User: The target is an aldo/keto reductase family oxidoreductase from Thermoprotei.

Target sequence: MRLCDKEASPLGLGTWGMGGGFWSPDHSRDDVYVNAIRYAYERGIRVFDTAEMYGGGHTEELVGRALADVADDVIIISKVWPNHFHYDDLVRSAEASRRRLGVKSIDVYLLHWPSRDVPLQESIRALEDLVDRGVIRCMGVSNFDRQLLEEAMSLARRHEVVVDEVEYSVYNRWAERDLIPFARQAGVTIVAYSPLGRGSVSSDSRLARVGAKYGKTPVQVALNYLMRSSLPIPKASRKEHIDELLGAVGWSLSDEDYNYIRSL

Starting nanobody, numbered sequentially along the chain: EVQLVESGGGVVQPGGSLRLSCAASGSTSSILAMYWYRQAAGIERELIATITWSGVTYYVDSVKGRFTISRDNSENTMYLQMNSLRAEDTGLYYCAAKAINSGGVRDYWGQGTLVTVSS

Here is the predicted structure of the unmutated complex.
């Protein structure tokens, strides 16, 4: 699968919770997270999702440390928080994120949420200028519904919106209604955050019954379902959990089983 | 496929007004946004106004407050109301649209309509 002129793995790694929380760094488990990110790369993950808000930027530093020698071989997604959506703040935030990641360019840079305070045109202009300057390679959005994605695309005159990152899971399929069909037609990749919801996937007997046909866990079935129309970015910090995620790759649900899951 | 035809250009004196129209035909339900560009002699086309699918409008500073972009209820015709015209507004005015077709997102252009502001 291609994203921003690089080969993307069918599954990515989300990094929310690594290195701290909401604008708040936590250095106490850095080696654990660096090792988890690196292990995910070694197992074939090529898409890593972070943001300036995560740990107040510390999460970006951990991603950069883990992937320093393979930056050209991966796609790093980062994001600017809405408080920095005015032109000068957005440019400054992108440069700061690039420095924390230790990369020449951020592969994909997203508006983290819609803003009611800053006109979307101003933020899109900043993103396009950042692409022209080589600070970022591609631009995108997050938490945009179909209408807002159309508006962002309408304002983008020099470069294309390549990603919309949204909540999407077997239990939260709102994006299937109109966003996913539209994004497919428009060539926009849907990146699915919280793809396993709050953890009830592993105990879902319906997914377990489907998985039994393939020798797969409910987690692997859920991710394989989502991969048909999106790039899921589940979180994992333990090797055993990363290995389970990777078991979602390399096989396909039958159309019958896919349609069964979609009907739940 | 989308086709665009501009009309309403002409000669007008400084301070006057003019209304341009852009009629869209073909696969018009696939249009995401429409635009007005202008091109003075020897200069690249410049974007001057945008109207999105949702009806939100954007303008460059040089026309803000003087020009108004709009579309009719059928969304098949876009207009540019130009007031307080100046000599520097002279140029060829193009309608453009961004739309999705079977090959993805595409830009479509009209042929242009000439506006001359002179006494």
């Amino acid at each position: 699968m291609r994203l921003c002129d690089k080969e993307a793995s069918p599954l990515g790694l989300g990094t929310w919770g690594m290195g701290g929380g909401f604008w708040s760094p936590d250095h106490s488990r850095d080696d654990v997270y660096v090792n988890a990110i690196r292990y995910a790369y070694e197992r074939g993950i090529r898409v890593f999702d972070t943001a300036e808000m995560y740990g107040g930027g510390h999460t970006e530093e951990l991603v950069g440390r883990a992937l320093a020698d393979v930056a050209d071989d991966v796609i790093i997604i980062s994001k600017v928080w809405p408080n920095h959506f005015h032109y000068d703040d957005l440019v400054r935030s992108a440069e700061a994120s690039r420095r924390r990641l230790g990369v020449k360019s951020i592969d994909v840079y997203l508006l983290h949420w819609p803003s009611r305070d800053v006109p979307l045109q101003e933020s899109i202009r900043a993103l396009e200028d950042l692409v022209d300057r080589g600070v970022i390679r591609c631009m995108g959005v997050s938490n945009f519904d179909r209408q807002l994605l159309e508006e962002a695309m309408s304002l983008a005159r020099r470069h294309e919106v390549v990603v919309d990152e949204v909540e999407y899971s077997v239990y939260n399929r709102w994006a299937e209604r109109d966003l996913i069909p539209f994004a497919r037609q428009a060539g926009v990749t849907i990146v699915a955050y919280s793809p396993l919801g709050r953890g009830s996937v592993s105990s879902d007997s319906r997914l377990a019954r489907v998985g039994a046909k393939y020798g797969k866990t409910p987690v692997q079935v859920a991710l394989n379902y989502l991969m048909r129309s999106s790039l899921p970015i589940p979180k994992a910090s333990r090797k055993e959990h990363i290995d389970e995620l990777l078991g979602a790759v390399g096989w396909s649900l039958s159309d019958e089983d896919y349609n069964y899951i979609r009907s739940l | 496929e989308v086709q665009l035809v501009e009309s309403g250009g002409g000669v007008v004196q400084p301070g006057g007004s003019l209304r341009l129209s852009c009629a869209a035909s073909g696969s018009t339900s696939s249009i995401l946004a429409m635009y007005w560009y202008r091109q003075a002699a020897g200069i690249e086309r410049e974007l001057i106004a945008t109207i999105t699918w949702s009806g939100v409008t954007y303008y460059v500073d040089s026309v803000k407050g003087r020009f108004t972009i709009s579309r009719d209820n059928s969304e098949n015709t876009m207009y540019l109301q130009m007031n307080s015209l100046r000599a520097e507004d002279t140029g060829l005015y193009y309608c453009a649209a961004k739309a999705i077709n079977s090959g993805g997102v595409r830009d479509y252009w009209g042929q242009g309509t000439l506006v001359t502001v002179s006494s």

All structures and changes in binding here are predictions, not measurements. What does the first step, Leu32→Tyr with Tyr58→Phe in the nanobody, do?

Reply: Predicted affinity falls sharply. In the starting design, Leu32 in CDR1 rests against the target's Phe182, while Tyr58 in CDR2 hydrogen-bonds to its Glu151. Phenylalanine lacks the hydroxyl for that bond, and tyrosine may crowd position 32, but the variant has no reliable pose to confirm either cause. The start remains the current lead.

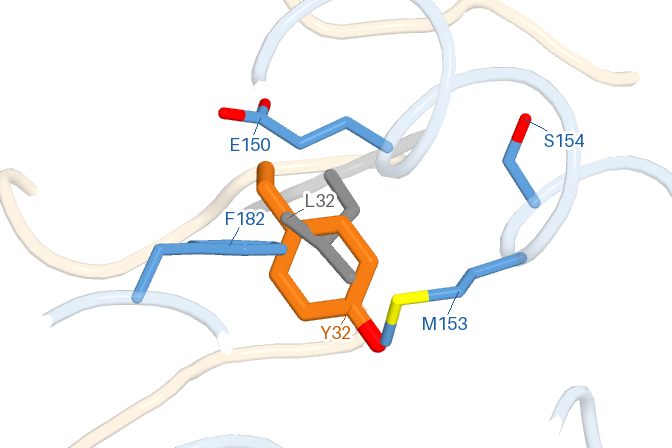
Leu32→Tyr near the target's Ser154 and Phe182, with the old side chain gray, the new one orange and target residues blue. Here and below, any dashes link polar atoms that lie close in one sampled model; some don't hold up in repeat predictions, and the text doesn't count them.

User: What about Asn101→Gly?

Reply: It is predicted to be harmful. This CDR3 asparagine has no stable contact with the target, and the variant's placement is uncertain, so contacts don't explain the loss.

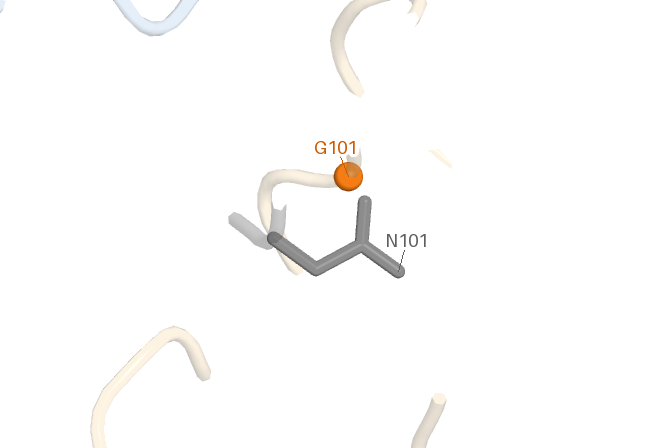
Asn101→Gly, with no target residue near enough to show.

User: And Trp53→Tyr with Lys98→Glu?

Reply: The pair is far inferior by the score. Trp53 in CDR2 has no consistent partner, but Lys98 in CDR3 hydrogen-bonds to the target's backbone at Met153 and Ala156. Glutamate cannot donate those bonds, a plausible cause, though no dependable complex emerges.

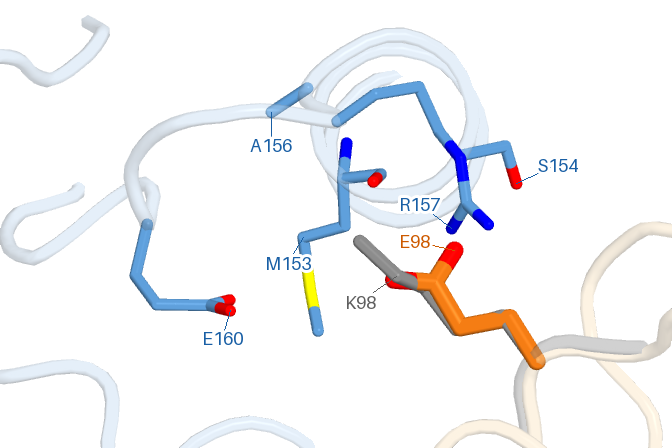
Lys98→Glu laid onto the earlier pose, beside the target's Met153, Ala156 and Arg157.

User: How does Ser54→Thr fare?

Reply: Predicted affinity falls. Ser54 in CDR2 only grazes the target's Gln147, and threonine's position is unresolved, leaving the reason unclear.

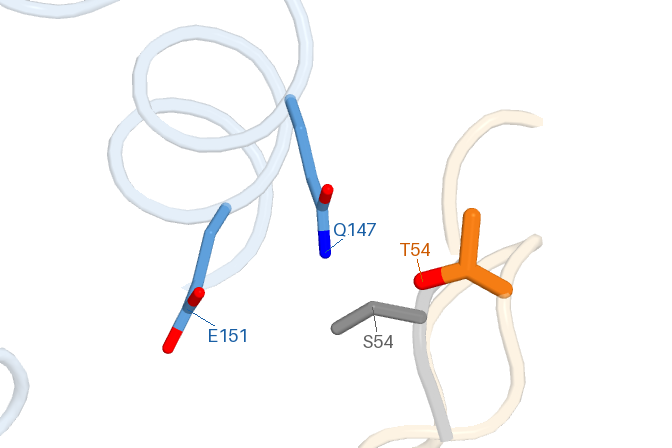
Ser54→Thr near the target's Gln147 and Glu151.

User: What happens with Tyr35→Asp and Asp107→Trp?

Reply: Together they are predicted to be harmless, with no clear gain, so neither is kept. Tyr35 in CDR1 hydrogen-bonds to the target's Arg157 and Ser154 backbone, and Asp107 in CDR3 forms a salt bridge with Arg157. Afterward, Asp35 supplies the salt bridge and Trp107 lies against the arginine, which thus keeps an acidic and an aromatic partner. That exchange may explain the tie. Other contacts shift too: the binder's Thr50 replaces Tyr37 in bonding to Arg157, and its Thr52 replaces Tyr58 in bonding to Glu151.

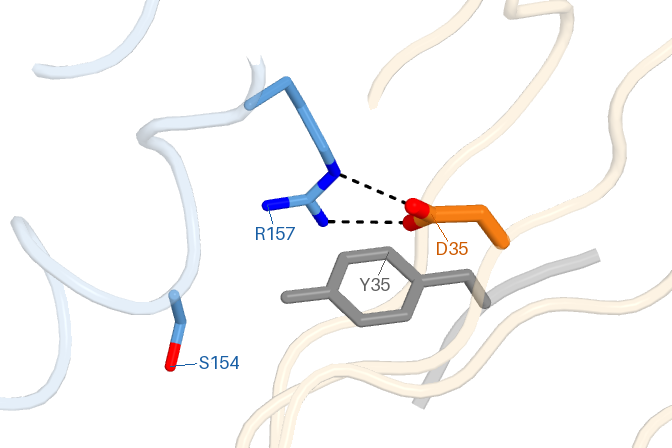
Tyr35→Asp beside the target's Ser154 and Arg157.

User: What about Trp53→Tyr with Lys98→Gly?

Reply: This step is predicted to be very harmful. Glycine removes the side chain that reaches the target's backbone, and the variant finds no convincing pose. Losing the lysine is the likelier cause, but Trp53→Tyr is not tested separately.

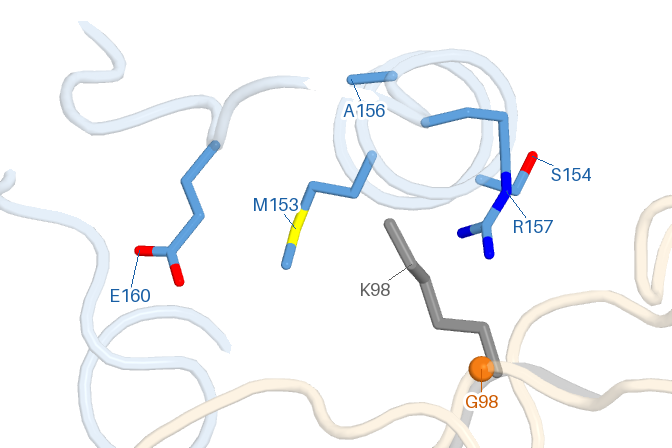
Lys98→Gly near the target's Met153, Ala156 and Arg157.

User: And Val56→Gln with Asp107→Ser?

Reply: Predicted affinity falls steeply. Val56 in CDR2 merely brushes the target's Glu151, whereas Asp107 pairs with its Arg157. Serine gives up that charge with no replacement acid at position 35. This may be the problem, although the new geometry is uncertain and glutamine could contribute.

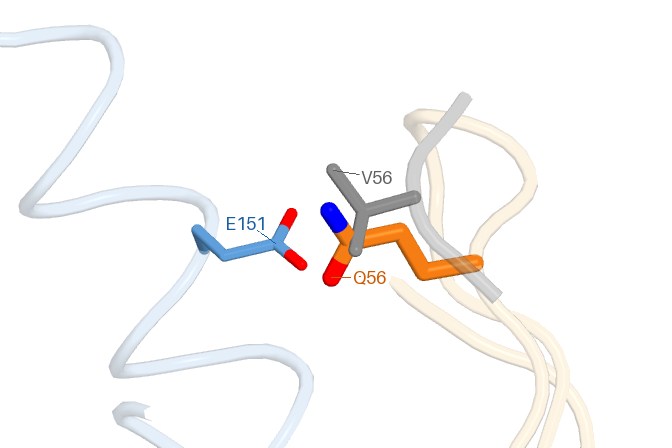
Val56→Gln beside the target's Glu151.

User: How do Tyr35→Glu and Ile100→Leu compare with the current lead?

Reply: They are much inferior by the score. Ile100 in CDR3 nestles against the target's Phe182, Gln185 and Ala186, and leucine's different branching may fit poorly. Glutamate also removes the binder's ring from against Arg157. The variant cannot be placed reliably, and either edit could be responsible.

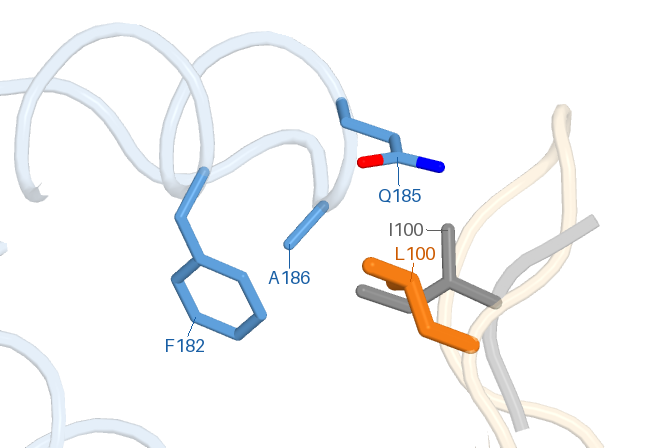
Ile100→Leu near the target's Phe182, Gln185 and Ala186.

User: What do Tyr35→Trp and Lys98→Asp do?

Reply: They are predicted to be strongly harmful. Tryptophan is bulkier than tyrosine and lacks its hydroxyl, while aspartate is short and cannot donate lysine's hydrogen bonds. Both positions probably lose their hold on the target's backbone, though no trustworthy structure shows it.

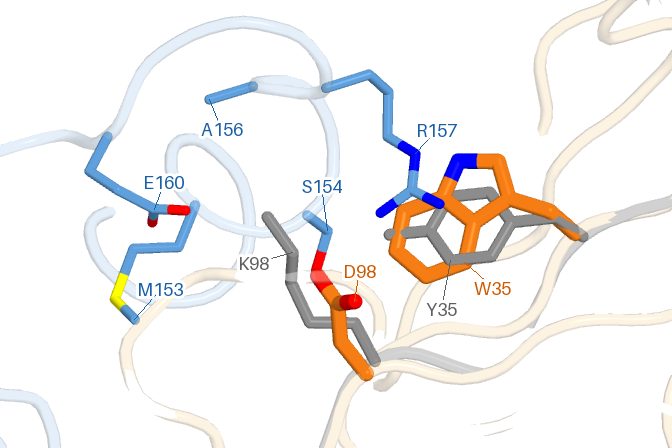
Lys98→Asp and Tyr35→Trp laid onto the earlier pose, near the target's Met153, Ser154, Ala156 and Arg157.

User: What about Thr52→Pro with Tyr58→Pro?

Reply: Predicted affinity falls a long way. Thr52 only skims the target, but Tyr58 lies against its Gln121 and Leu155 as well as bonding to Glu151. The new arrangement is unresolved. Losing the ring is probably costly, and prolines, with no backbone NH, may distort CDR2.

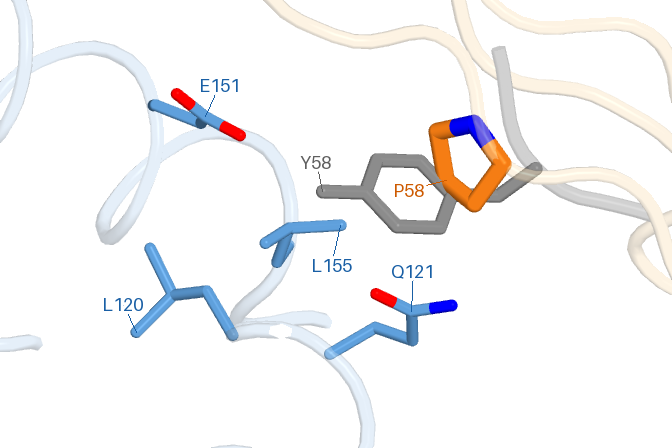
Tyr58→Pro near the target's Gln121, Glu151 and Leu155.

User: And Ala33→Ser with Lys98→Trp?

Reply: By the score, this variant is far inferior. Ala33 in CDR1 sits against the target's Ser154, perhaps with little spare room, and tryptophan is unlikely to reproduce Lys98's backbone bonds. Without a credible pose, both remain inferences.

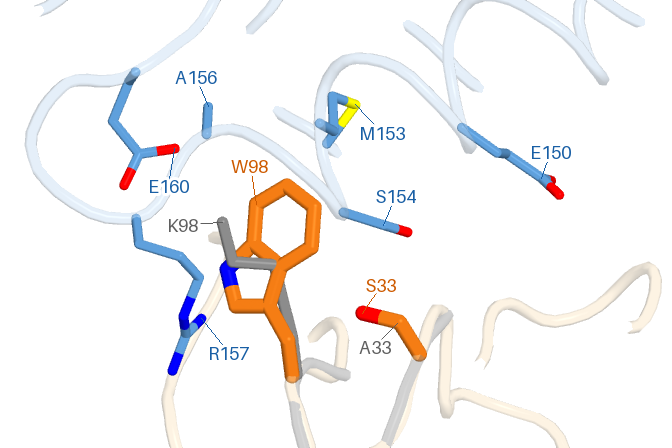
Lys98→Trp and Ala33→Ser laid onto the earlier pose, near the target's Met153, Ser154 and Arg157.

User: How does Tyr35→Asp fare with Tyr58→Trp?

Reply: The combination is predicted to be very harmful. It yields no dependable complex, but tryptophan may fail to match Tyr58's fit against the target's Gln121, Glu151 and Leu155. Asp35 is not cleared, since its earlier tolerance may depend on Trp107.

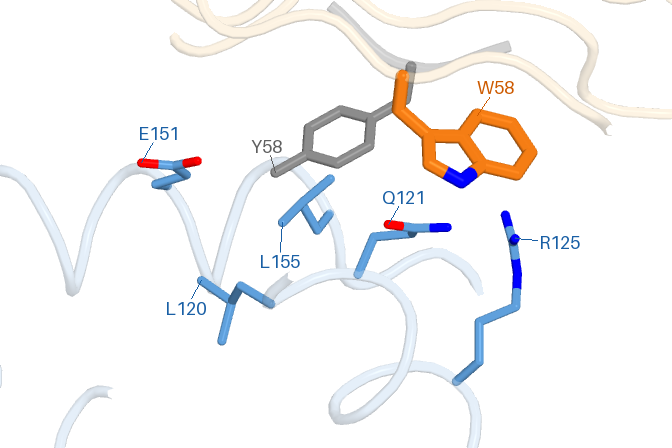
Tyr58→Trp near the target's Gln121, Arg125, Glu151 and Leu155.

User: What happens with Ser102→Arg and Gly104→Thr?

Reply: Predicted affinity rises, and this variant replaces the start as the current lead. Before, Ser102 has no stable contact and Gly104 just brushes the target's Gln185. The new residues also touch only lightly, but Gly103 between them gains backbone hydrogen bonds to the backbone of the target's Gln185 and Gly187. One or both edits may settle CDR3 into a shape that suits this helix end.

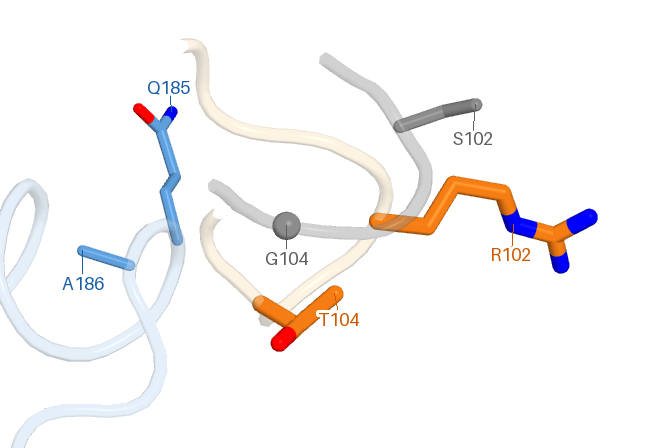
Gly104→Thr and Ser102→Arg near the target's Gln185 and Ala186.

User: What about Asn101→Gly with Val105→Ser?

Reply: The pair is predicted to be helpful, and both edits join the current lead. Where Asn101 has no lasting contact, Gly101 bonds backbone to backbone with the target's Gln185. Ser105 replaces valine's faint contacts with a hydrogen bond to the target's Glu160. The binder's Thr104 also gains a backbone bond to Gln185, and its Leu32 settles against Glu150 and Met153, though Gly103 loses its bond to Gly187.

Asn101→Gly alone is unfavorable in the starting design, so glycine's flexibility may be useful only in the altered loop, or Ser105 may outweigh its cost.

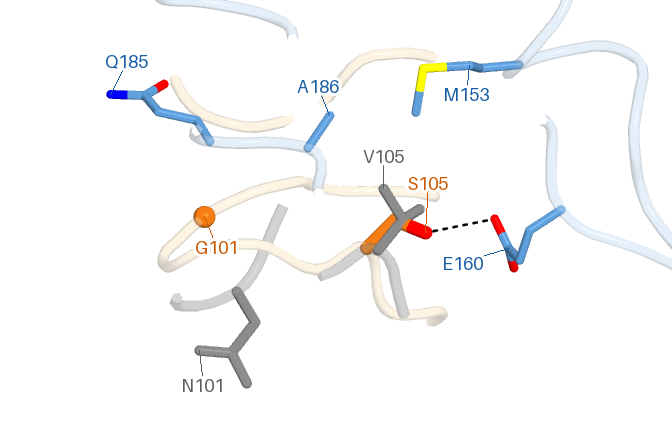
Val105→Ser and Asn101→Gly near the target's Glu160 and Gln185.

User: And Ala33→Lys with Ile100→Val?

Reply: Predicted affinity falls sharply, so the current lead stays. Lysine may be too long for alanine's place against the target's Ser154, while valine offers less nonpolar surface to its Phe182 and Ala186. The variant's placement is uncertain, and the effects cannot be separated.

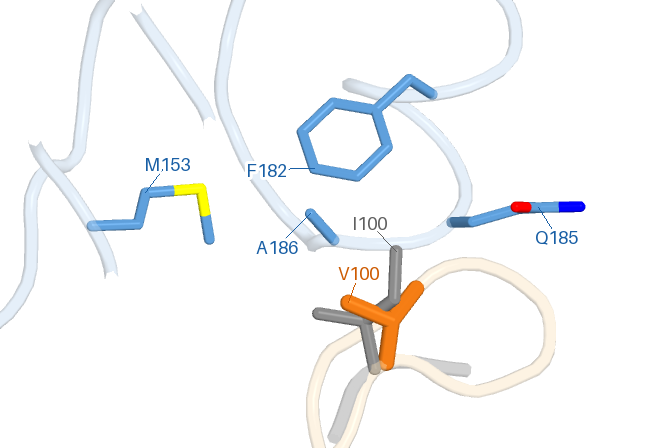
Ile100→Val near the target's Met153, Phe182 and Ala186.

User: How does Trp53→Arg fare?

Reply: It is superior by the score and becomes the current lead. Tryptophan hardly reaches the target's Glu150, whereas arginine forms a salt bridge with it. That attraction appears to outweigh the nearby positive charge of the target's Arg146.

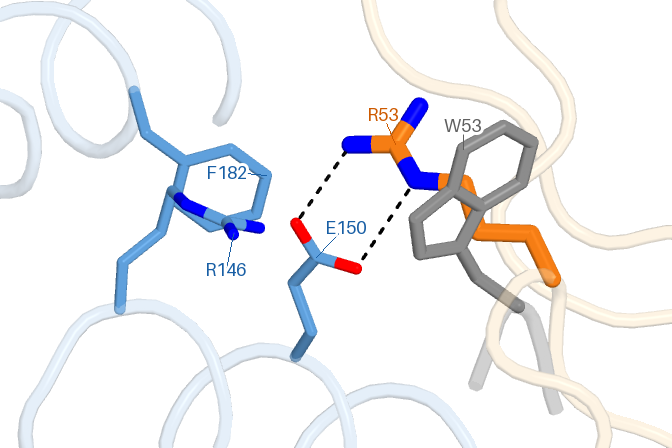
Trp53→Arg near the target's Arg146, Glu150 and Phe182.

User: Which design ranks highest overall?

Reply: The one carrying Trp53→Arg, Asn101→Gly, Ser102→Arg, Gly104→Thr and Val105→Ser. It is far superior to the start by the score, and its interface is predicted with confidence.

Its sequence: EVQLVESGGGVVQPGGSLRLSCAASGSTSSILAMYWYRQAAGIERELIATITRSGVTYYVDSVKGRFTISRDNSENTMYLQMNSLRAEDTGLYYCAAKAIGRGTSRDYWGQGTLVTVSS

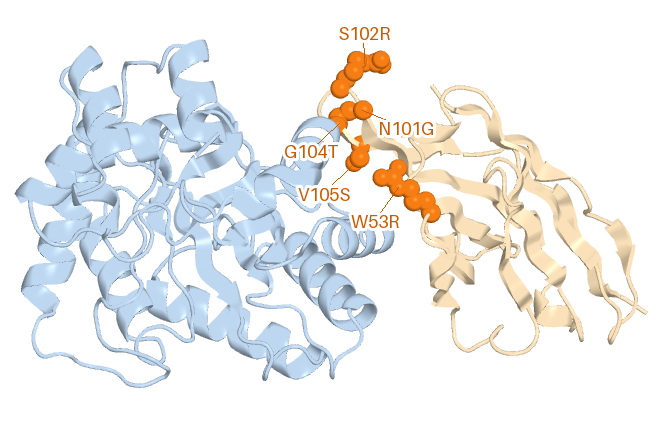
The whole final complex, with the target pale blue, the binder pale orange and side chains that differ from the start as orange spheres.

User: What does this target want from a binder?

Reply: The predictions favor nonpolar Leu32 and Ile100 against the target's Phe182, a small Ala33 against its Ser154, and Tyr58 for both packing and a hydrogen bond at its Glu151. The target's Arg157 appears to prefer aromatic and acidic partners, here Tyr35, framework Tyr37 and Asp107. Lys98 suits the site despite that nearby positive charge, bonding to the target's backbone and, in the final design, pairing with its Glu160.

They also favor arginine at 53 facing the target's Glu150, and a CDR3 that combines backbone bonds from positions 101, 103 and 104 to the target's Gln185 with a small hydroxyl side chain at 105 for its Glu160.

They argue against replacing the binder's Ala33, Tyr58, Lys98 or Ile100, or leaving the target's Arg157 without an acid. Those warnings all come from paired edits, so each position's share remains an inference.